# Nanobody variants against a Prevotellaceae GIY-YIG domain-containing protein

Target sequence: MIQVFANMKRPVGLRRIILQQNQQTANMKKNCWVYILKNKTGEFIIGFSLDMDKKFTEISTRKEKLYYLRPFEEPFDGLAHKHLLDSLSQETISFLVQRNREQTEIYKEVFQKTQ

Starting nanobody, numbered sequentially along the chain: QVQLQESGGGLVQAGGSLRLSCTTSGRTISIDAISWFRQAPGEEREFVGAISVEYPFIDYADSVKGRFTISRDNAKNTFYLQMNSLKTEDTAVYYCAAQRSYRGRQPEVYDYWGQGTQVTVSS

Here is the predicted structure of the unmutated complex.
Amino acid sequence: MIQVFANMKRPVGLRRIILQQNQQTANMKKNCWVYILKNKTGEFIIGFSLDMDKKFTEISTRKEKLYYLRPFEEPFDGLAHKHLLDSLSQETISFLVQRNREQTEIYKEVFQKTQ
Amino acid sequence: QVQLQESGGGLVQAGGSLRLSCTTSGRTISIDAISWFRQAPGEEREFVGAISVEYPFIDYADSVKGRFTISRDNAKNTFYLQMNSLKTEDTAVYYCAAQRSYRGRQPEVYDYWGQGTQVTVSS
Repeated sequence: MIQVFANMKRPVGLRRIILQQNQQTANMKKNCWVYILKNKTGEFIIGFSLDMDKKFTEISTRKEKLYYLRPFEEPFDGLAHKHLLDSLSQETISFLVQRNREQTEIYKEVFQKTQ
Repeated sequence: QVQLQESGGGLVQAGGSLRLSCTTSGRTISIDAISWFRQAPGEEREFVGAISVEYPFIDYADSVKGRFTISRDNAKNTFYLQMNSLKTEDTAVYYCAAQRSYRGRQPEVYDYWGQGTQVTVSS
């Protein structure tokens, strides 16, 4: 199951392997993350987190929609990426979100509870 | 609007240690990162390391990993570069620099620079 979260060859309905998923999930949770939400007026808002597991719980509790996720092993690379996205138009962000939709859904599985 | 002043440079023997300070003043509220650079004679400025102002993460150039440590004292508005196991090739003028919005390691993207402090490592 190591490939479940990153392997784009698998069809819809990827299976989980608990032992491999737990180790891969723990490694991915150590990354920093850039994410995108929408504010109340429908504008995309770029965020950065060193604890995306906690942030994902907050987003879910508030019933907010998560449009983009990208991990970075190096935190300064993530910070630079966040500021790059902050500089882009809302139209460009919308395009980025659409291009990354499948990958974002895969990354959401890293943080979803198994209950 | 931000002033940076380095101090603590000097002459030290190889294998020794030295601690540099970077004191910040002025409007620091919008600074993302404080970084150290160095420049040896005839060379371009070289990235040494960076510390995020808002987050608890630090980055180092490969050439100094394990030997140099960046830290801060918020009460004194001061950032430190602790240099251990110094080598003669560490001889350079050391600069602290700041970015308002972190965009990378390149000197060209830094908004503010100190005047520099000389570090000389003798054999």

All structures and binding effects described here come from computation, not measurement.

## The CDR loops around target Phe76

The first variant puts tryptophan in place of Asp32 in the binder's CDR1. Against the starting design, which is the initial reference, it is predicted to bind about equally well. Asp32 hydrogen-bonds to target His83, whereas tryptophan gives up that bond and spreads across target Phe76, Leu79, Ala80 and His83. Meanwhile, binder Tyr55 and Pro56 leave the target's Phe48/Leu50 patch, and binder Asp59 nears the like-charged target Asp77. These costs may cancel the wider packing, and the edit is not kept.

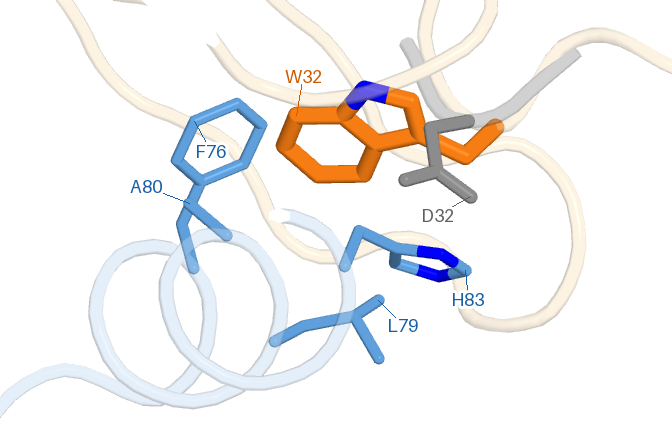
Tryptophan (orange) in place of Asp32 (gray), with target Phe76, Leu79, Ala80 and His83 (blue) and the old binder laid onto the new pose. Dashes in these pictures mark polar contacts in a single prediction; a bond that most other predictions lack is treated as absent in the text.

With leucine in place of both Phe57 in CDR2 and Tyr102 in CDR3, affinity is expected to be far lower. In the reference, Phe57 covers target Phe48, Leu50, Pro75 and Phe76, while Tyr102 lies against target Phe76, Leu79 and Ala80. The variant cannot be placed reliably on the target. Leucine may be too small to cover this nonpolar surface, but the two edits cannot be judged separately.

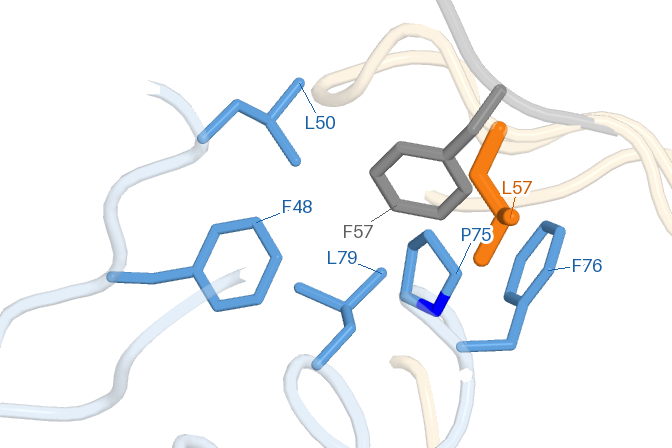
Leucine in place of Phe57, overlaid on the reference pose, with target Phe48, Leu50, Pro75, Phe76 and Leu79.

Incorporating valine in place of Ala33 in CDR1 is predicted to boost affinity. Alanine only grazes target Phe76, whereas valine packs against it, its added methyl groups probably filling space beside the ring. This variant becomes the reference.

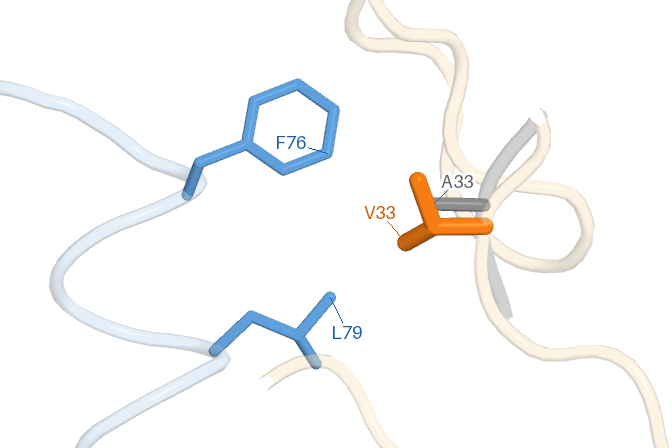
Valine in place of Ala33, with target Phe76 and Leu79.

Tryptophan in place of Ile58, lysine in place of Ser101 and leucine in place of Tyr102 are predicted to make a far poorer binder than the reference. Before the edits, Ile58 skims target Phe76, Ser101 rests on target His83, and Tyr102 covers the helix surface between them. No dependable pose emerges afterward, so the loss cannot be traced to one edit.

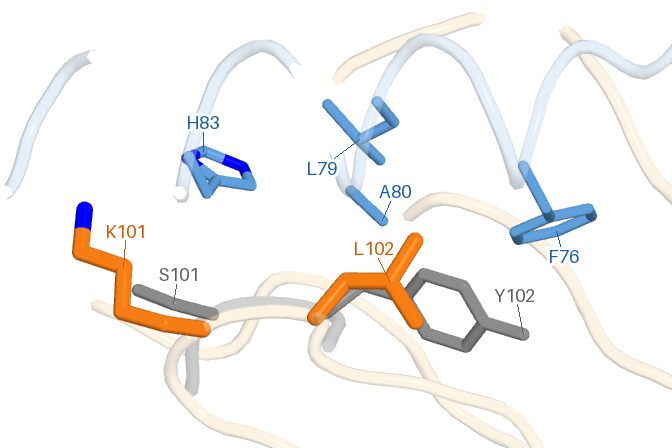
Leucine in place of Tyr102 and lysine in place of Ser101, with target Phe76, Leu79, Ala80 and His83.

## The target's Phe48 patch and His83

Once valine is in place of binder Phe57, computed affinity is lower. In this reference the ring reaches target Phe48, Leu50, Pro75, Phe76 and Leu79. Valine loses Phe48 and Leu79, although binder Tyr55 picks up the latter. The position seems to need reach as well as hydrophobicity, and Phe57 stays.

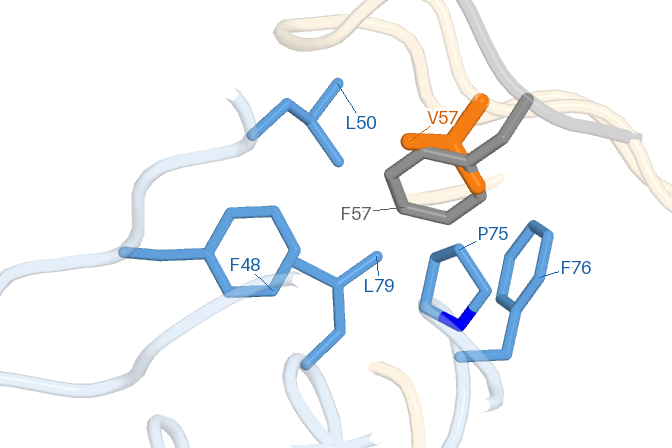
Valine in place of Phe57, with target Phe48, Leu50, Pro75, Phe76 and Leu79.

Putting leucine in place of binder Asp32 is expected to reduce affinity. Leucine still touches target His83 but cannot make aspartate's side-chain hydrogen bond. Binder Glu54 and the backbone of binder Tyr102 bond to His83 instead, apparently without making up the difference, so the edit is dropped.

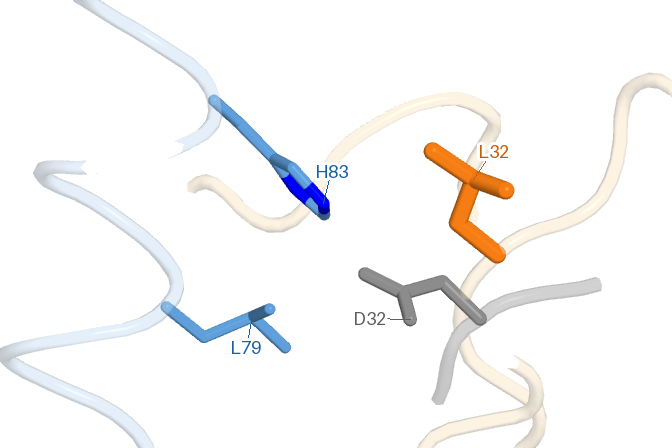
Leucine in place of Asp32, with target Leu79 and His83.

Against the reference, glutamine in place of Tyr55, alanine in place of Phe57 and threonine in place of Tyr102 are predicted to leave a much weaker binder. Together the original rings cover the target from Phe48 and Leu50 across to Leu79 and Ala80. The variant has no trustworthy pose, plausibly because smaller or more polar side chains cannot replace that nonpolar packing.

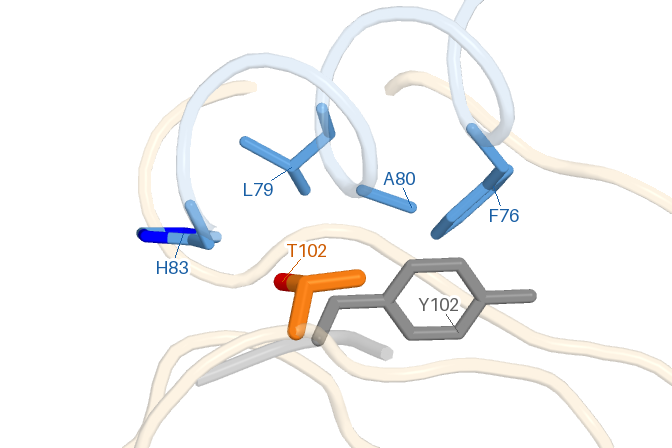
Threonine in place of Tyr102, overlaid on the reference pose, with target Phe76, Leu79, Ala80 and His83.

With tryptophan in place of Asp32 and glycine in place of Ser101, modelled affinity is far lower. Both original residues contact target His83, and Asp32 hydrogen-bonds to it. Changing them together may unsettle this side of the interface in this sequence, but the pose is too uncertain to show how.

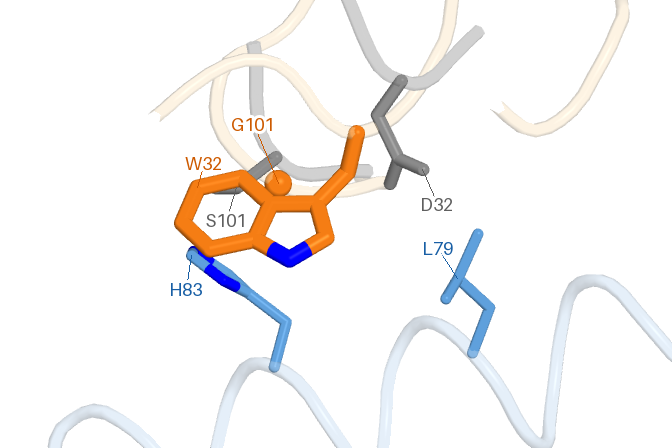
Tryptophan in place of Asp32 and glycine in place of Ser101, with target Leu79 and His83.

## The CDR2 flanks beside target Phe76

Incorporating valine in place of Ile51 and leucine in place of Asp59 is predicted to leave affinity about where it is. Position 51 still only brushes target Phe76, and leucine leans on that ring as aspartate does. The more hydrophobic side chain finds no new partner, and neither edit is kept.

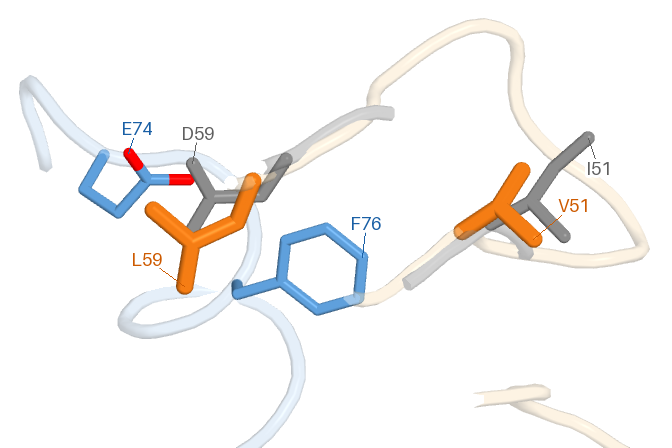
Leucine in place of Asp59 and valine in place of Ile51, with target Glu74 and Phe76.

Threonine in place of Ile58 in CDR2 and tyrosine in place of Val109 in CDR3 are predicted to give a better binder than the reference. Position 58 has only marginal contact with target Phe76 before and after, and position 109 has no lasting target contact in either form. The contacts do not explain the gain. Both edits pass into the new reference.

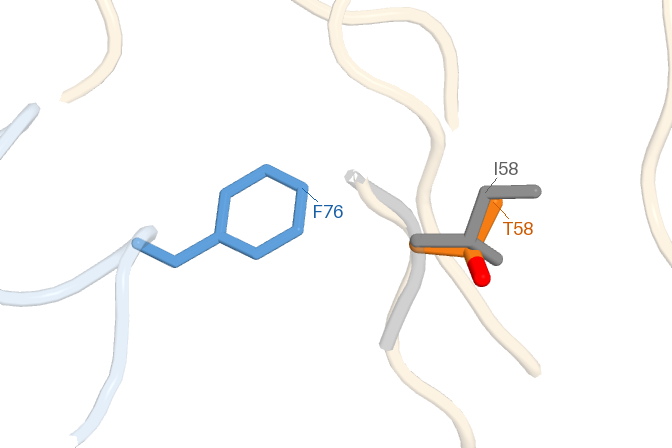
Threonine in place of Ile58, with target Phe76.

## Along the target helix from Pro75 to His83

With tyrosine in place of Phe57, aspartate in place of Ser101 and arginine in place of Tyr102, affinity is expected to be much lower. The edits add a hydroxyl to the ring facing target Phe48, Leu50, Pro75 and Phe76, and put charges where the binder meets target His83, Leu79 and Ala80. Burying polar groups may be costly here, though there is no reliable pose to confirm it.

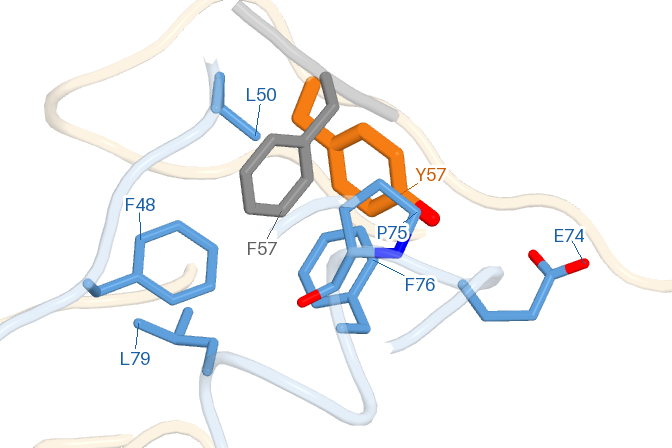
Tyrosine in place of Phe57, overlaid on the reference pose, with target Phe48, Leu50, Glu74, Pro75, Phe76 and Leu79.

Glycine in place of Ser101, on its own, is not predicted to alter affinity appreciably. Serine's packing on target His83 dwindles to a light touch, and His83 trades its hydrogen bond with binder Asp32 for one with the backbone of binder Tyr102. Binder Tyr55 also shifts from target Leu50 to Leu79. The serine side chain looks dispensable, but the reference stays as it is.

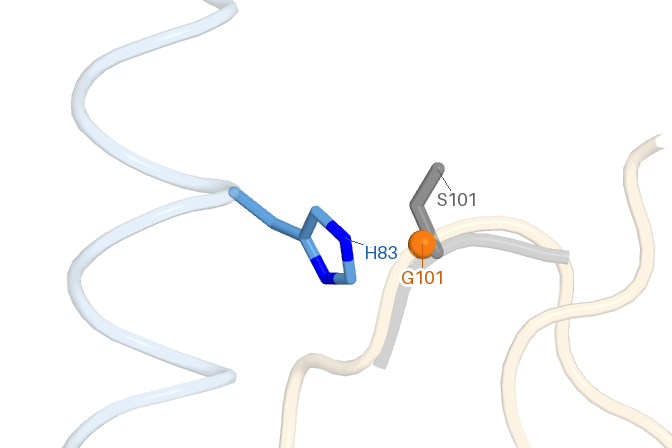
Glycine in place of Ser101, with target His83.

Against the reference, leucine in place of Phe57 and arginine in place of Tyr102 are predicted to leave a far poorer binder. Both original rings rest on target Phe76 and its nonpolar neighbours, and without them no convincing pose is found. Lost ring surface and added charge could each contribute.

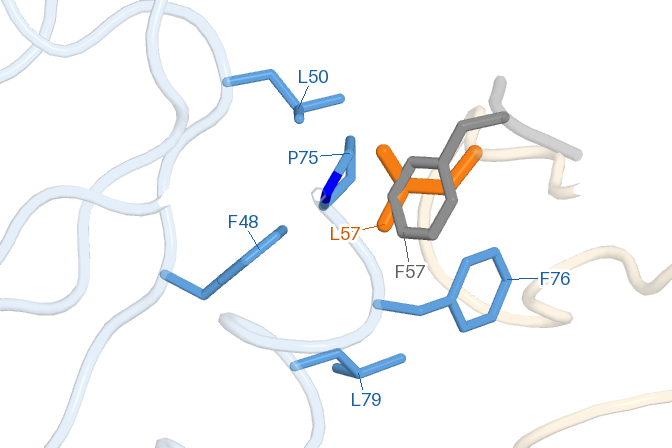
Leucine in place of Phe57, with target Phe48, Leu50, Pro75, Phe76 and Leu79.

Once phenylalanine is in place of both Asp32 and Tyr102, computed affinity is much lower. Phe32 touches target His83 but lacks aspartate's hydrogen bond to it, as well as the contact with target Leu79 that Asp32 makes in this reference. Phe102 retains tyrosine's packing and adds a backbone hydrogen bond to His83, while binder Tyr55 moves from target Leu50 to Leu79. The losses at position 32 may matter, but so may the missing tyrosine hydroxyl.

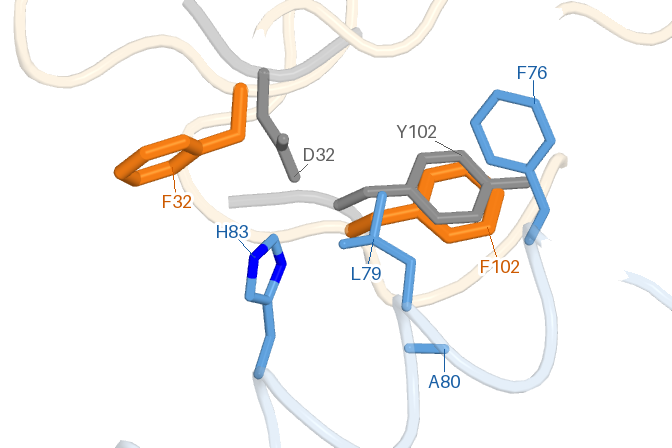
Phenylalanine in place of both Tyr102 and Asp32, with target Phe76, Leu79, Ala80 and His83.

Incorporating serine in place of Ile29, tryptophan in place of Asp32 and glycine in place of Ser101 is predicted to raise affinity. Trp32 forgoes the hydrogen bond to target His83 but keeps the packing on Leu79 and His83 and extends it to target Lys82. Gly101 hardly reaches His83, and binder Arg103 now settles against that residue. Position 29 makes no consistent target contact either way. All three edits enter the reference.

The same edits at 32 and 101 give a large predicted loss in the earlier variant lacking Ser29, Thr58 and Tyr109. Those residues may help the loops accommodate tryptophan, though no variant shows which of them matters.

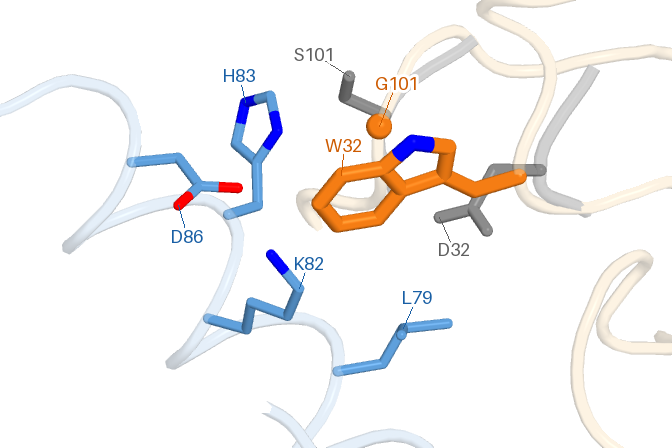
Tryptophan in place of Asp32 and glycine in place of Ser101, with target Leu79, Lys82, His83 and Asp86.

Leucine in place of Phe57 and alanine in place of Arg100 are predicted to make a much weaker binder than this reference. Leucine keeps phenylalanine's target partners, and alanine loses only a faint contact with target His83. Elsewhere, however, binder Trp32 leaves target Leu79 and Lys82, and binder Arg103 leaves His83. Either edit may act indirectly by disturbing that packing, and neither is kept.

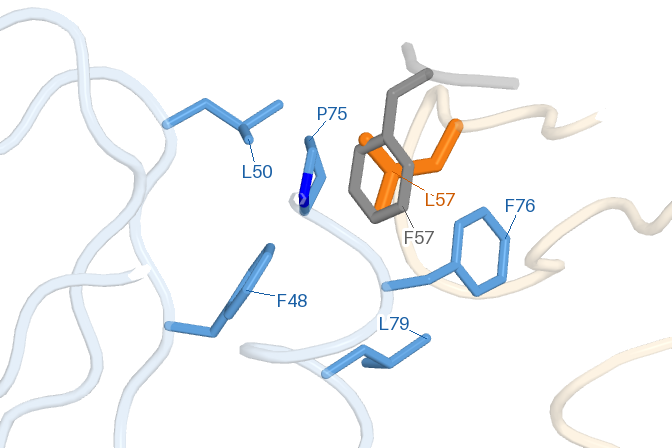
Leucine in place of Phe57, with target Phe48, Leu50, Pro75, Phe76 and Leu79.

## The whole interface

The best design overall carries Ser29, Trp32, Val33, Thr58, Gly101 and Tyr109. It is predicted to bind far better than the starting nanobody, and its interface is modelled with confidence.

Final sequence: QVQLQESGGGLVQAGGSLRLSCTTSGRTSSIWVISWFRQAPGEEREFVGAISVEYPFTDYADSVKGRFTISRDNAKNTFYLQMNSLKTEDTAVYYCAAQRGYRGRQPEYYDYWGQGTQVTVSS

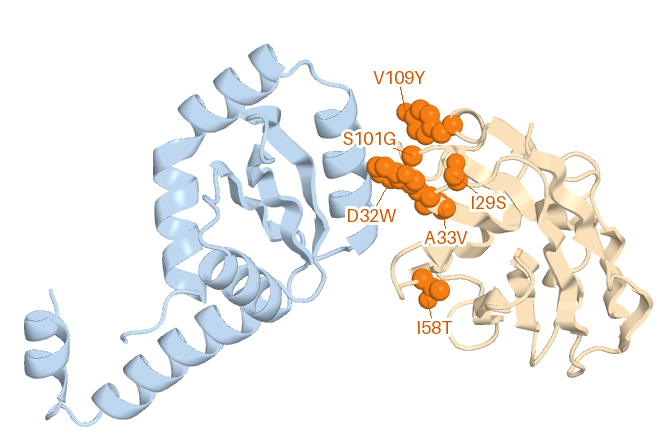
The final complex, with the target pale blue, the binder pale orange and the side chains that differ from the start as orange spheres.

The predictions favor a binder that surrounds target Phe76 with nonpolar and aromatic side chains. Binder Phe57 links that residue to target Phe48 and Leu50, where binder Tyr55 and Pro56 also sit. Valine suits binder position 33 better than alanine, and binder Tyr102 covers target Phe76, Leu79 and Ala80. Every variant that replaces Phe57 or Tyr102 has lower predicted affinity, although only Phe57 is ever edited alone.

Near target His83, the predictions favor either a hydrogen-bonding aspartate at binder position 32 or, alongside Ser29, Thr58, Gly101 and Tyr109, a tryptophan that spans target Leu79, Lys82 and His83. They argue against leucine at 32, a smaller side chain at 57, and combinations that remove the central aromatic rings or put charge in their place. Edits around positions 32 and 101 need to be judged in the full sequence that will carry them.